# Side-chain substitutions in a minibinder against a Nocardioides cupin

The target is a cupin type-2 domain-containing protein from an unclassified Nocardioides, possibly one domain of it: MVSIPVKVAIAEARDNEPHLLATDVESRVLPSGRALAELWRTGALVSGPSNEPDNEAFPGPDGARLWVLTVPPDGPNTPPFHATPTVDLGFVISGSVTLDVEGAAQLELGPGDAFVQSGQSHRWLNRGTEDVVIGVVVVGVAPTSSS

The starting design is a helical minibinder of 94 residues: GFAEIANKFLDRFKEIVRAFGEAKNPDPEKLRAELVALMKESLKELGEEDDKKALESAERYVDRIIAGSSGPKDIAKALMDNAYSVQAILFMII

Predicted structure:
């Protein structure tokens, strides 16, 4: 898999002054062979600033990440059904991907199509021959309570 | 491959948790140690034994579940209910 750096523009205040930051973010290859560029992250926005440790794989409750995920054609490393403690909201940027919801349905999505994945057991499938690129905001949720 | 290792982890995770929930003298510290050992074994099988971020994220997630639960049966249920999430965190599945 070969991926091109993703440009991100971030408009924010620094020291009470407006800034527009631009950078190119390199993707890293995940154990599945998919590639991930993390463009931005935040901790929980409620009740003022929060601090999320840089060592977490997924955002904590009410935190968020802006990701670009590159999905190569299906093969032996295609991830199985899984669920994350997150709500994932995004769009297909390029290519055609199948969202396969365990015990429910499969739906093919193309460029410009949106999705919301609210912690259901699912998988992303690329049945074509080219990489699929997905843009997603991943919002953390707490683990399911036993009480 | 990746899928097989991830599925094996999930099945073994559920077996360990189920055994803990059915034990006569359940020991949460032993449970945690067994789950962490499984995490390390799975990352080694994947060739990712040096992935400290994945390991520590999964460990902390399990720790949060245990800390948020009341007693062995609640711990077992909560870990079972969140087994897919532990898998996703450890293997960085999105």
């Amino acid at each position: 898999m070969v991926s091109i750096p993703v440009k991100v523009a971030i408009a924010e205040a620094r020291d009470n002054e407006p800034h527009l930051l631009a950078t190119d973010v390199e993707s890293r290859v995940l154990p599945s062979g998919r590639a991930l560029a993390e463009l931005w992250r935040t901790g929980a926005l409620v009740s003022g600033p929060s601090n999320e440790p840089d060592n977490e794989a997924f955002p904590g409750p009410d935190g968020a990440r802006l990701w670009v995920l590159t999905v190569p054609p299906d093969g032996p490393n295609t991830p199985p059904f899984h669920a994350t403690p997150t709500v994932d909201l995004g769009f297909v940027i390029s290519g055609s991907v199948t969202l396969d919801v365990e015990g429910a349905a499969q739906l093919e999505l193309g460029p410009g199509d949106a999705f919301v994945q609210s912690g259901q057991s699912h998988r992303w499938l690329n049945r074509g021959t080219e990489d699929v690129v997905i843009g997603v905001v991943v919002v953390g949720v707490a683990p399911t309570s036993s009480s | 491959g990746f899928a097989e290792i991830a599925n094996k982890f999930l099945d073994r995770f559920k077996e360990i948790v189920r055994a803990f929930g059915e034990a006569k003298n359940p020991d949460p510290e032993k449970l945690r140690a067994e789950l962490v050992a499984l995490m390390k074994e799975s990352l080694k099988e994947l060739g990712e034994e040096d992935d400290k971020k994945a390991l520590e994220s999964a460990e902390r997630y399990v720790d949060r579940i245990i800390a948020g639960s009341s007693g062995p049966k609640d711990i077992a249920k909560a870990l079972m209910d969140n087994a897919y999430s532990v898998q996703a965190i450890l293997f960085m599945i999105i």

The site on the target combines strands bearing L30, L36, W67 and L69 with loops around P31, N55 to F58, N77 to P85 and P143. The binder meets it mainly with helices 1, 3 and 4 and a short C-terminal tail. All structures and binding outcomes here come from computation, and none was measured.

Substitutions are always in the binder. Each variant is built on and compared with the reference, the best design up to that point.

## The target's loops around H82 and E56

Q: Binder Q87, in helix 4, only grazes target P80, F81 and H82, while I93, in the tail, rests on target P79 and H82. What does Q87->R + I93->L do?

A: Computed binding goes up, and this variant becomes the reference. R87 hydrogen-bonds to the backbone of target F81, and L93 keeps the isoleucine's partners. The long arginine plausibly helps by reaching a backbone carbonyl, but the two substitutions cannot be credited separately.

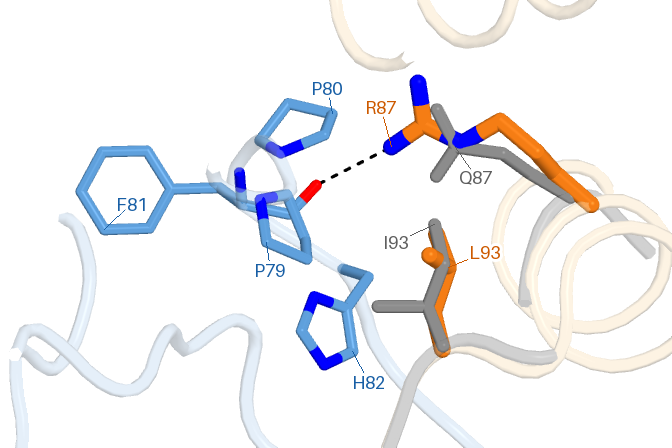
Q87->R + I93->L beside target P79 to H82, with old side chains gray, new ones orange and target residues blue. In every panel, a dashed line is a polar contact in that particular model; the text counts only contacts that most of the models share.

Q: Binder K53, in helix 3, lies against target N55 and E56 and forms a salt bridge with target D54, close to the like charge of target R41. How does K53->Y fare?

A: It is expected to be a stronger binder and is carried forward. Y53 hydrogen-bonds to target R41 and the E56 backbone, and lies along N55, E56 and A57. Trading repulsion for a hydrogen bond, with a broad ring against the loop, seems to outweigh the lost salt bridge.

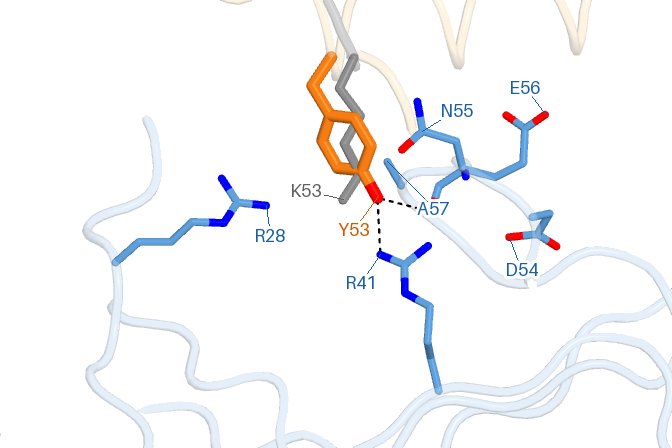
K53->Y with target R28, R41 and D54 to A57.

Q: Binder N7, in helix 1, touches target P80, and R87 bonds to the target F81 backbone. What follows from N7->D + R87->K?

A: The pair is predicted to diminish binding. D7 still touches target P80, and K87 keeps the backbone bond while adding contact with target H82. Binder A3 takes over from A6 against P80. The contacts offer no clear cause, though a carboxylate beside proline or the loss of arginine's broad guanidinium group could be costly.

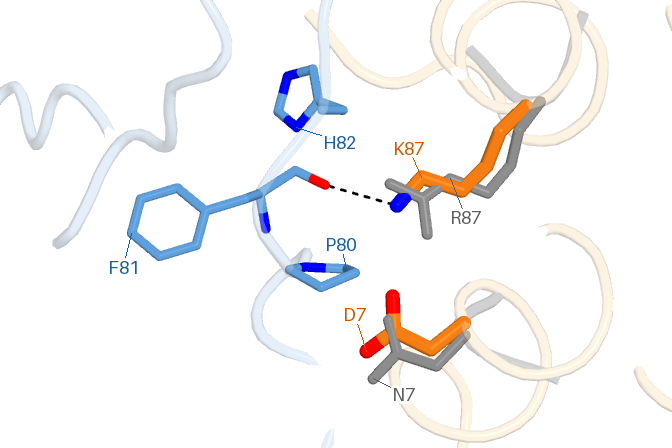
N7->D + R87->K near target P80, F81 and H82.

## Helices 1 and 4

Q: Neither binder S69, in a loop, nor A78, in helix 4, has a lasting contact with the target. What is the effect of S69->N + A78->K?

A: Computed binding stays about level, so the reference stands. N69 remains out of contact, while K78 touches target P143 and hydrogen-bonds to S145 and the T144 backbone. Bonds to this probably flexible end of the target may be worth little more than bonds to water.

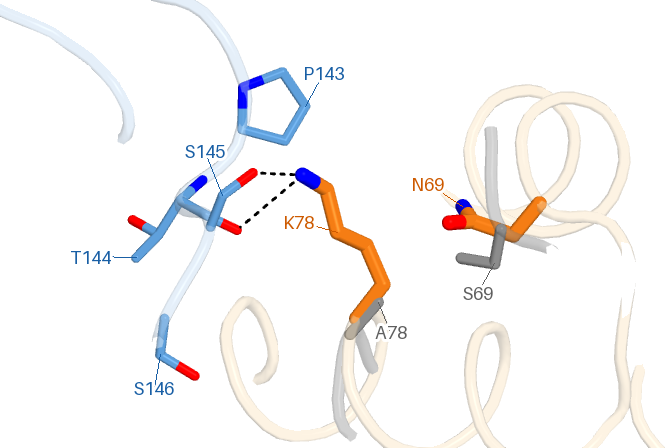
S69->N + A78->K, with target P143 to S146.

Q: Binder A6, in helix 1, sits against target P80. What happens with A6->V?

A: Predicted binding is essentially unchanged, and alanine stays. V6 meets the same proline and finds no new partner, suggesting that either small nonpolar side chain serves.

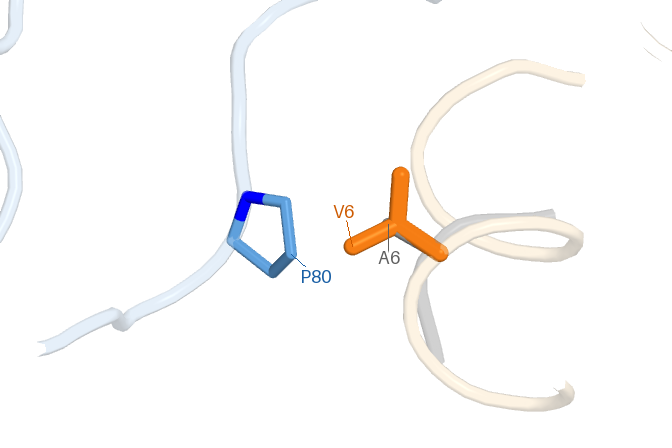
A6->V next to target P80.

Q: Binder F2, in helix 1, nestles among target P31, S32, N77 and P79, with a backbone hydrogen bond to N77. R87 bonds to the target F81 backbone. How does F2->Y + R87->I compare?

A: Computed binding goes down sharply. Y2 keeps the phenylalanine's contacts, but I87 loses hold of the target. Binder S85 gains bonds to target A83, and binder A88 meets target H82. Isoleucine's side chain cannot donate a hydrogen bond, which makes position 87 a suspect, although the tyrosine hydroxyl may also carry a cost.

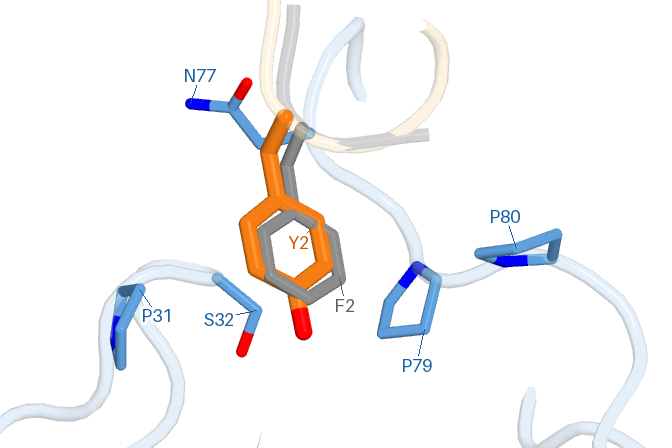
The F2->Y substitution with target P31, S32, N77, P79 and P80.

Q: Binder N82, in helix 4, lies against target P143 and T144 and hydrogen-bonds to the T144 backbone. What does N82->G change?

A: This variant is expected to be a weaker binder. G82 makes no lasting contact, and binder I94 loses its backbone bond to target H122. New contacts from binder D74 to target S146 and from I94 to target F58 apparently do not compensate. Glycine may also loosen the helix.

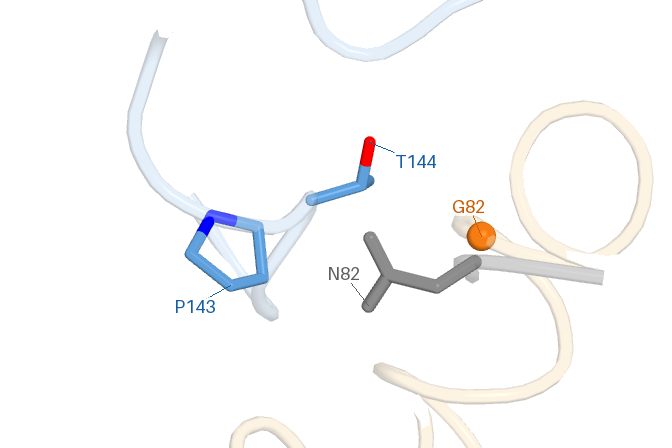
N82->G beside target P143 and T144.

Q: In the reference, binder Y84 in helix 4 leans on target A83. What comes of Y84->G?

A: The substitution is predicted to boost binding, and it joins the reference. G84 only brushes target A83, so the contacts do not explain the gain. Perhaps the bulky ring keeps helix 4 from settling comfortably against the loop.

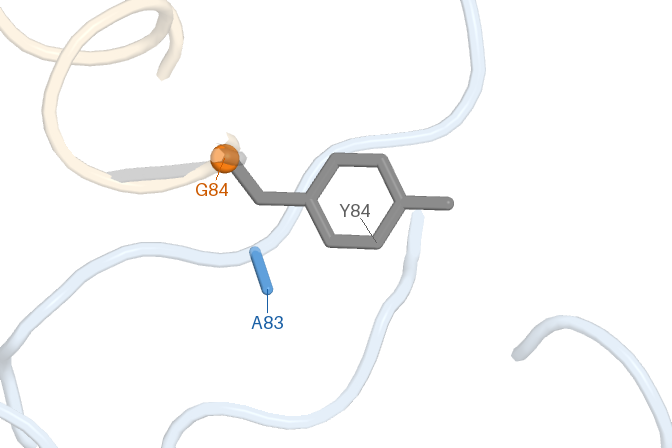
Y84->G next to target A83.

## The binder's chain ends and helix 3

Q: Binder A88, in helix 4, touches target T84, and L93 rests on target P79 and H82. What is the result of A88->L + L93->F?

A: It is expected to be a much weaker binder. L88 additionally reaches target F58, F93 reaches target P80, and binder I94 picks up contacts. However, binder A6, Y53 and Y61 lose their packing against target P80, E56 and P85, respectively. The added bulk may shift the whole binder, with either substitution or both responsible.

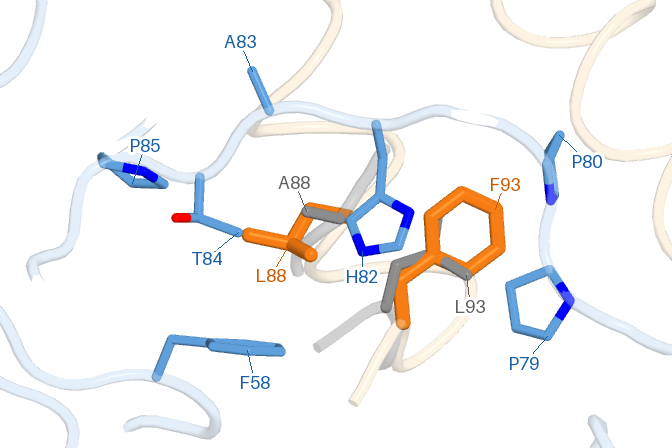
A88->L + L93->F among target F58, P79, P80 and H82 to P85.

Q: Binder F2 fits among target P31, S32, N77 and P79. How does F2->H alone perform?

A: Computed binding goes down. H2 retains the other partners and the backbone bond but misses target P79, while binder A3 gains contact with target P80. A smaller, more polar ring probably fills the space between the prolines less well.

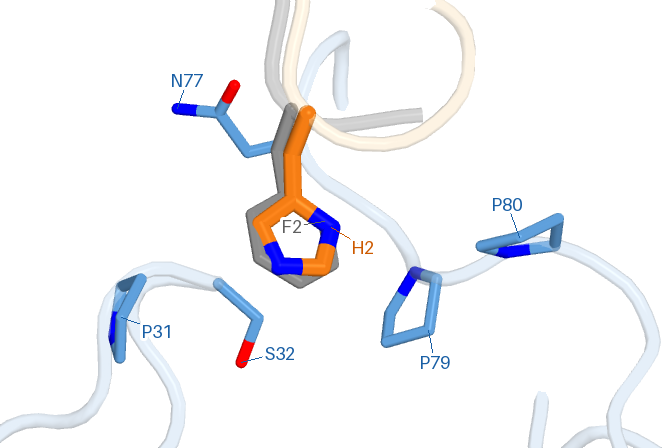
F2->H with target P31, S32, N77, P79 and P80.

Q: Binder I94, the last residue, nests against target L36, W67 and L69, its backbone bonding to target H82, H122 and W124. F2 lies between target P31 and P79. What does F2->I + I94->Q do?

A: The pair is predicted to diminish binding greatly. I2 misses target P79. Q94 trades target L36 for L30 and keeps only the backbone bond to H82. Binder A6 and N7 leave target P80, which A3 now touches, and L93 leaves target P79. A polar amide likely suits this hydrophobic pocket poorly, but both ends of the chain are disturbed, so the cause may be shared.

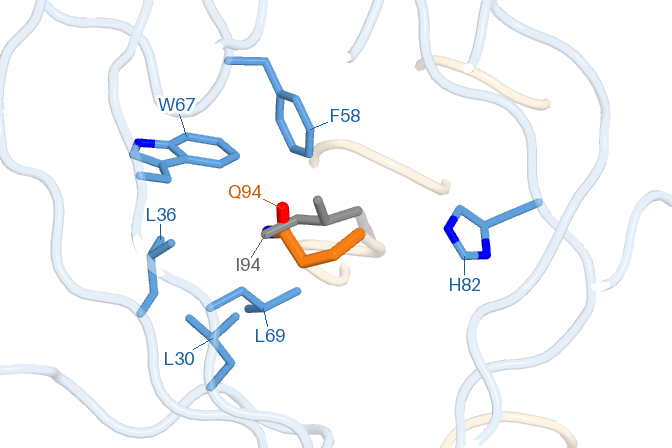
I94->Q among target L30, L36, F58, W67, L69 and H82.

Q: Binder R60, in helix 3, touches target E56, forms a salt bridge with it and hydrogen-bonds to the target N55 backbone. What about R60->K?

A: Computed binding hardly moves, and arginine is retained. K60 still touches target E56, as binder S57 now does, but both polar links are gone. They may be too exposed to water to contribute much.

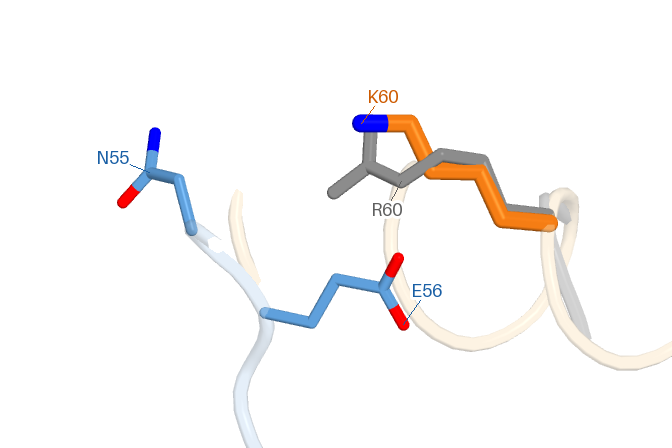
R60->K beside target N55 and E56.

Q: Binder L93 covers target P79 and H82. Where does L93->T leave the design?

A: It is expected to be a weaker binder. T93 touches the same residues, but neighbouring I94 loses its backbone bond to target H122. The shorter, partly polar side chain may bury less surface and position the tail less precisely.

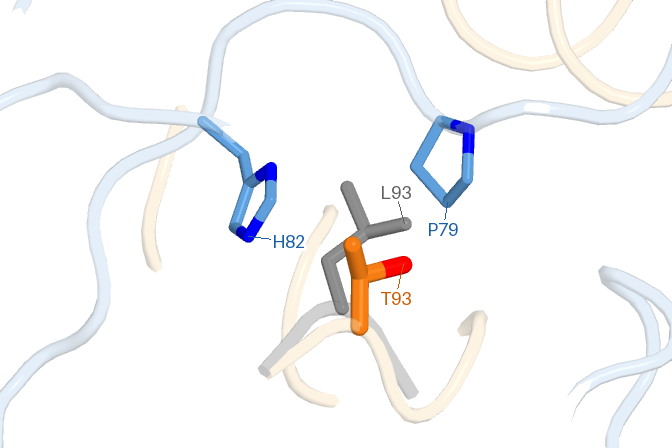
L93->T against target P79 and H82.

Q: The ring of binder F2 sits among target P31, S32, N77 and P79. What is the outcome of F2->A?

A: Computed binding goes down. A2 keeps target P31 and N77, including the backbone bond, but loses S32 and P79. Binder L46 replaces E48 against target P31, A6 leaves target P80, and I94 loses its bond to target H122. Since the N77 bond survives in every substitution here, the side chain's fit appears to be what distinguishes phenylalanine.

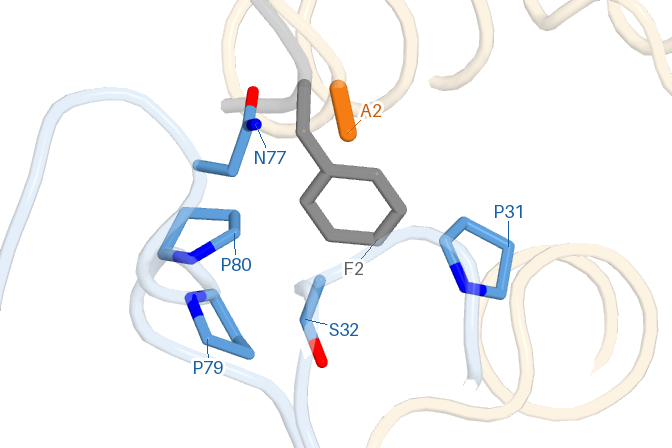
F2->A with target P31, S32, N77, P79 and P80.

Q: Binder R87 bonds to the target F81 backbone, and I94 contacts target L36, W67 and L69. How does R87->G + I94->L turn out?

A: This combination is predicted to diminish binding. G87 has no lasting contact. L94 keeps the backbone bonds and swaps target L36 for F58. Losing the arginine is a plausible cause, since every variant that replaces it is predicted to do worse, but each of those also carries another substitution.

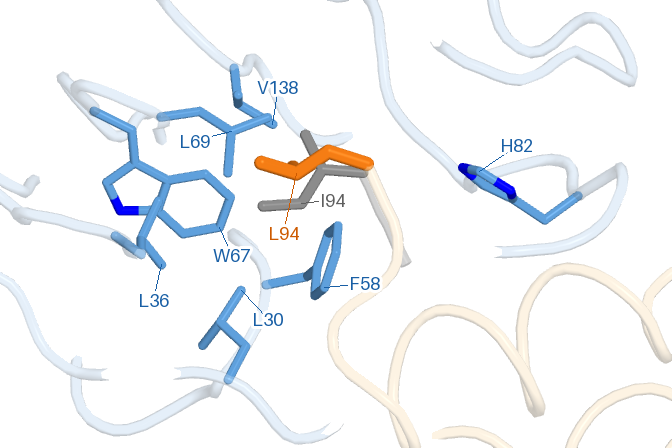
I94->L among target L30, L36, F58, W67, L69, H82 and V138.

## Contacts around target P80, T84 and E56

Q: Binder N7 touches target P80, and F91, in helix 4, skims target P31. What does N7->L + F91->Y yield?

A: Predicted binding is much the same, so neither is adopted. L7 still touches target P80, and Y91 still only skims target P31. Both positions seem peripheral enough to accept these uncharged replacements.

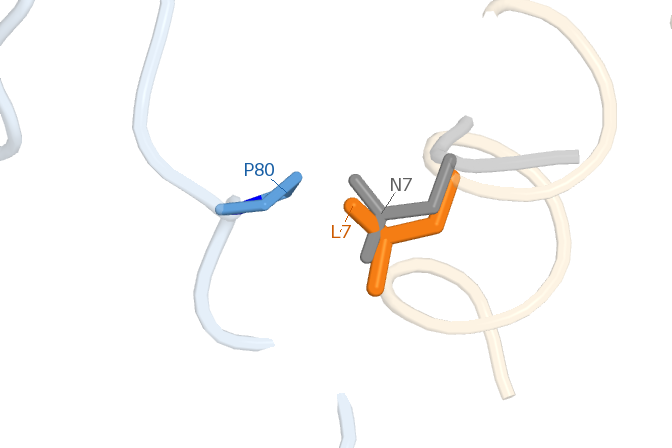
N7->L next to target P80.

Q: Binder A88 meets target T84, and L93 meets target P79 and H82. What happens with A88->Q + L93->F?

A: Computed binding goes down steeply. Q88 adds target F58 and H82, F93 adds target P80, and binder I94 gains target F58. Yet I94 loses its backbone bond to target H82, and binder I65 and N82 come away from target P143. Crowding again seems likely. F93 is common to this variant and the one with L88, but both also enlarge position 88, so the cause is not isolated.

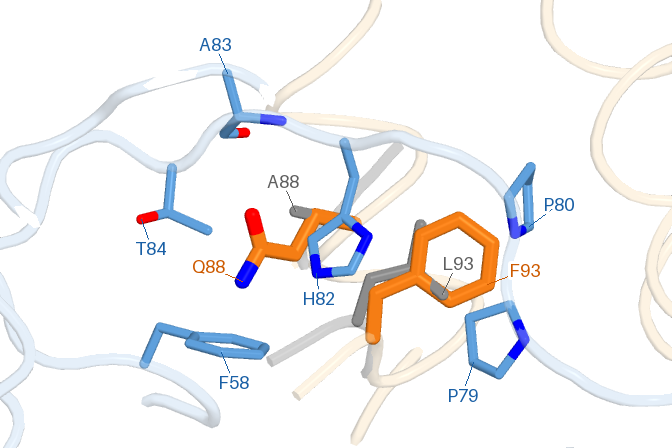
A88->Q + L93->F among target F58, P79, P80 and H82 to T84.

Q: Binder R64, in helix 3, forms a salt bridge with target E56, and K77, in helix 4, touches target S146. What is the effect of R64->K + K77->M?

A: Computed binding holds roughly steady, and the reference is kept. K64 makes only glancing contact with target E56, and M77 has no lasting partner. The original contacts probably add little at these edges.

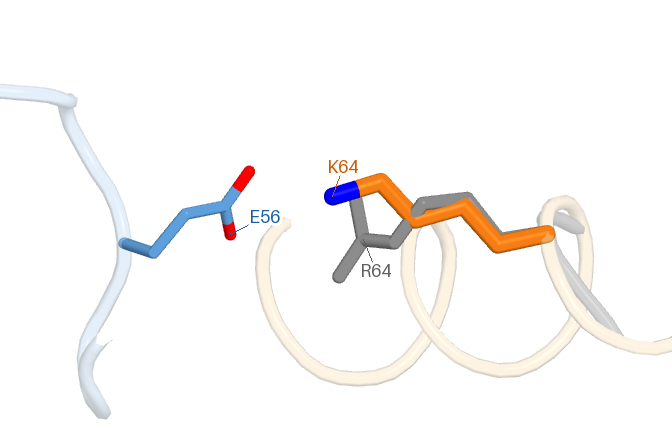
R64->K beside target E56.

## The whole interface

The best design overall carries K53->Y + Y84->G + Q87->R + I93->L: GFAEIANKFLDRFKEIVRAFGEAKNPDPEKLRAELVALMKESLKELGEEDDKYALESAERYVDRIIAGSSGPKDIAKALMDNAGSVRAILFMLI

It is expected to be a much stronger binder than the starting design, and its interface is modelled with confidence.

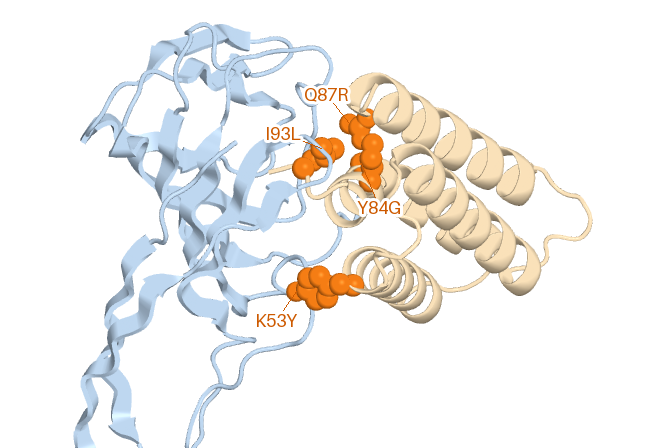
The final complex, with the target pale blue, the binder pale orange and side chains that differ from the start as orange spheres.

The predictions favor a binder held by well-fitted nonpolar side chains at both ends of its chain. Position 2 prefers phenylalanine, spanning target P31 and P79, over histidine or alanine. In the tail, leucine suits position 93 against target P79 and H82. Isoleucine at 94 occupies the pocket of target L36, W67 and L69 while its backbone bonds to H82, H122 and W124. Binder I89 and M92 extend this patch over target F58, though neither is varied.

Between the ends, the predictions favor tyrosine at binder 53 facing target R41, asparagine at 82 reaching the target T144 backbone, and glycine over tyrosine at 84. Arginine at 87, bonded to the target F81 backbone, is also worth keeping, although its effect is never isolated. The tested changes at binder 6, 60, 64, 69, 77, 78 and 91 make little computed difference.

The predictions argue against a positive charge at binder 53, smaller or more polar residues at 2 and 93, and enlarging 88 and 93 together. Less certainly, they disfavor a polar side chain at 94. Added contacts are not enough when they come at the expense of the fit elsewhere.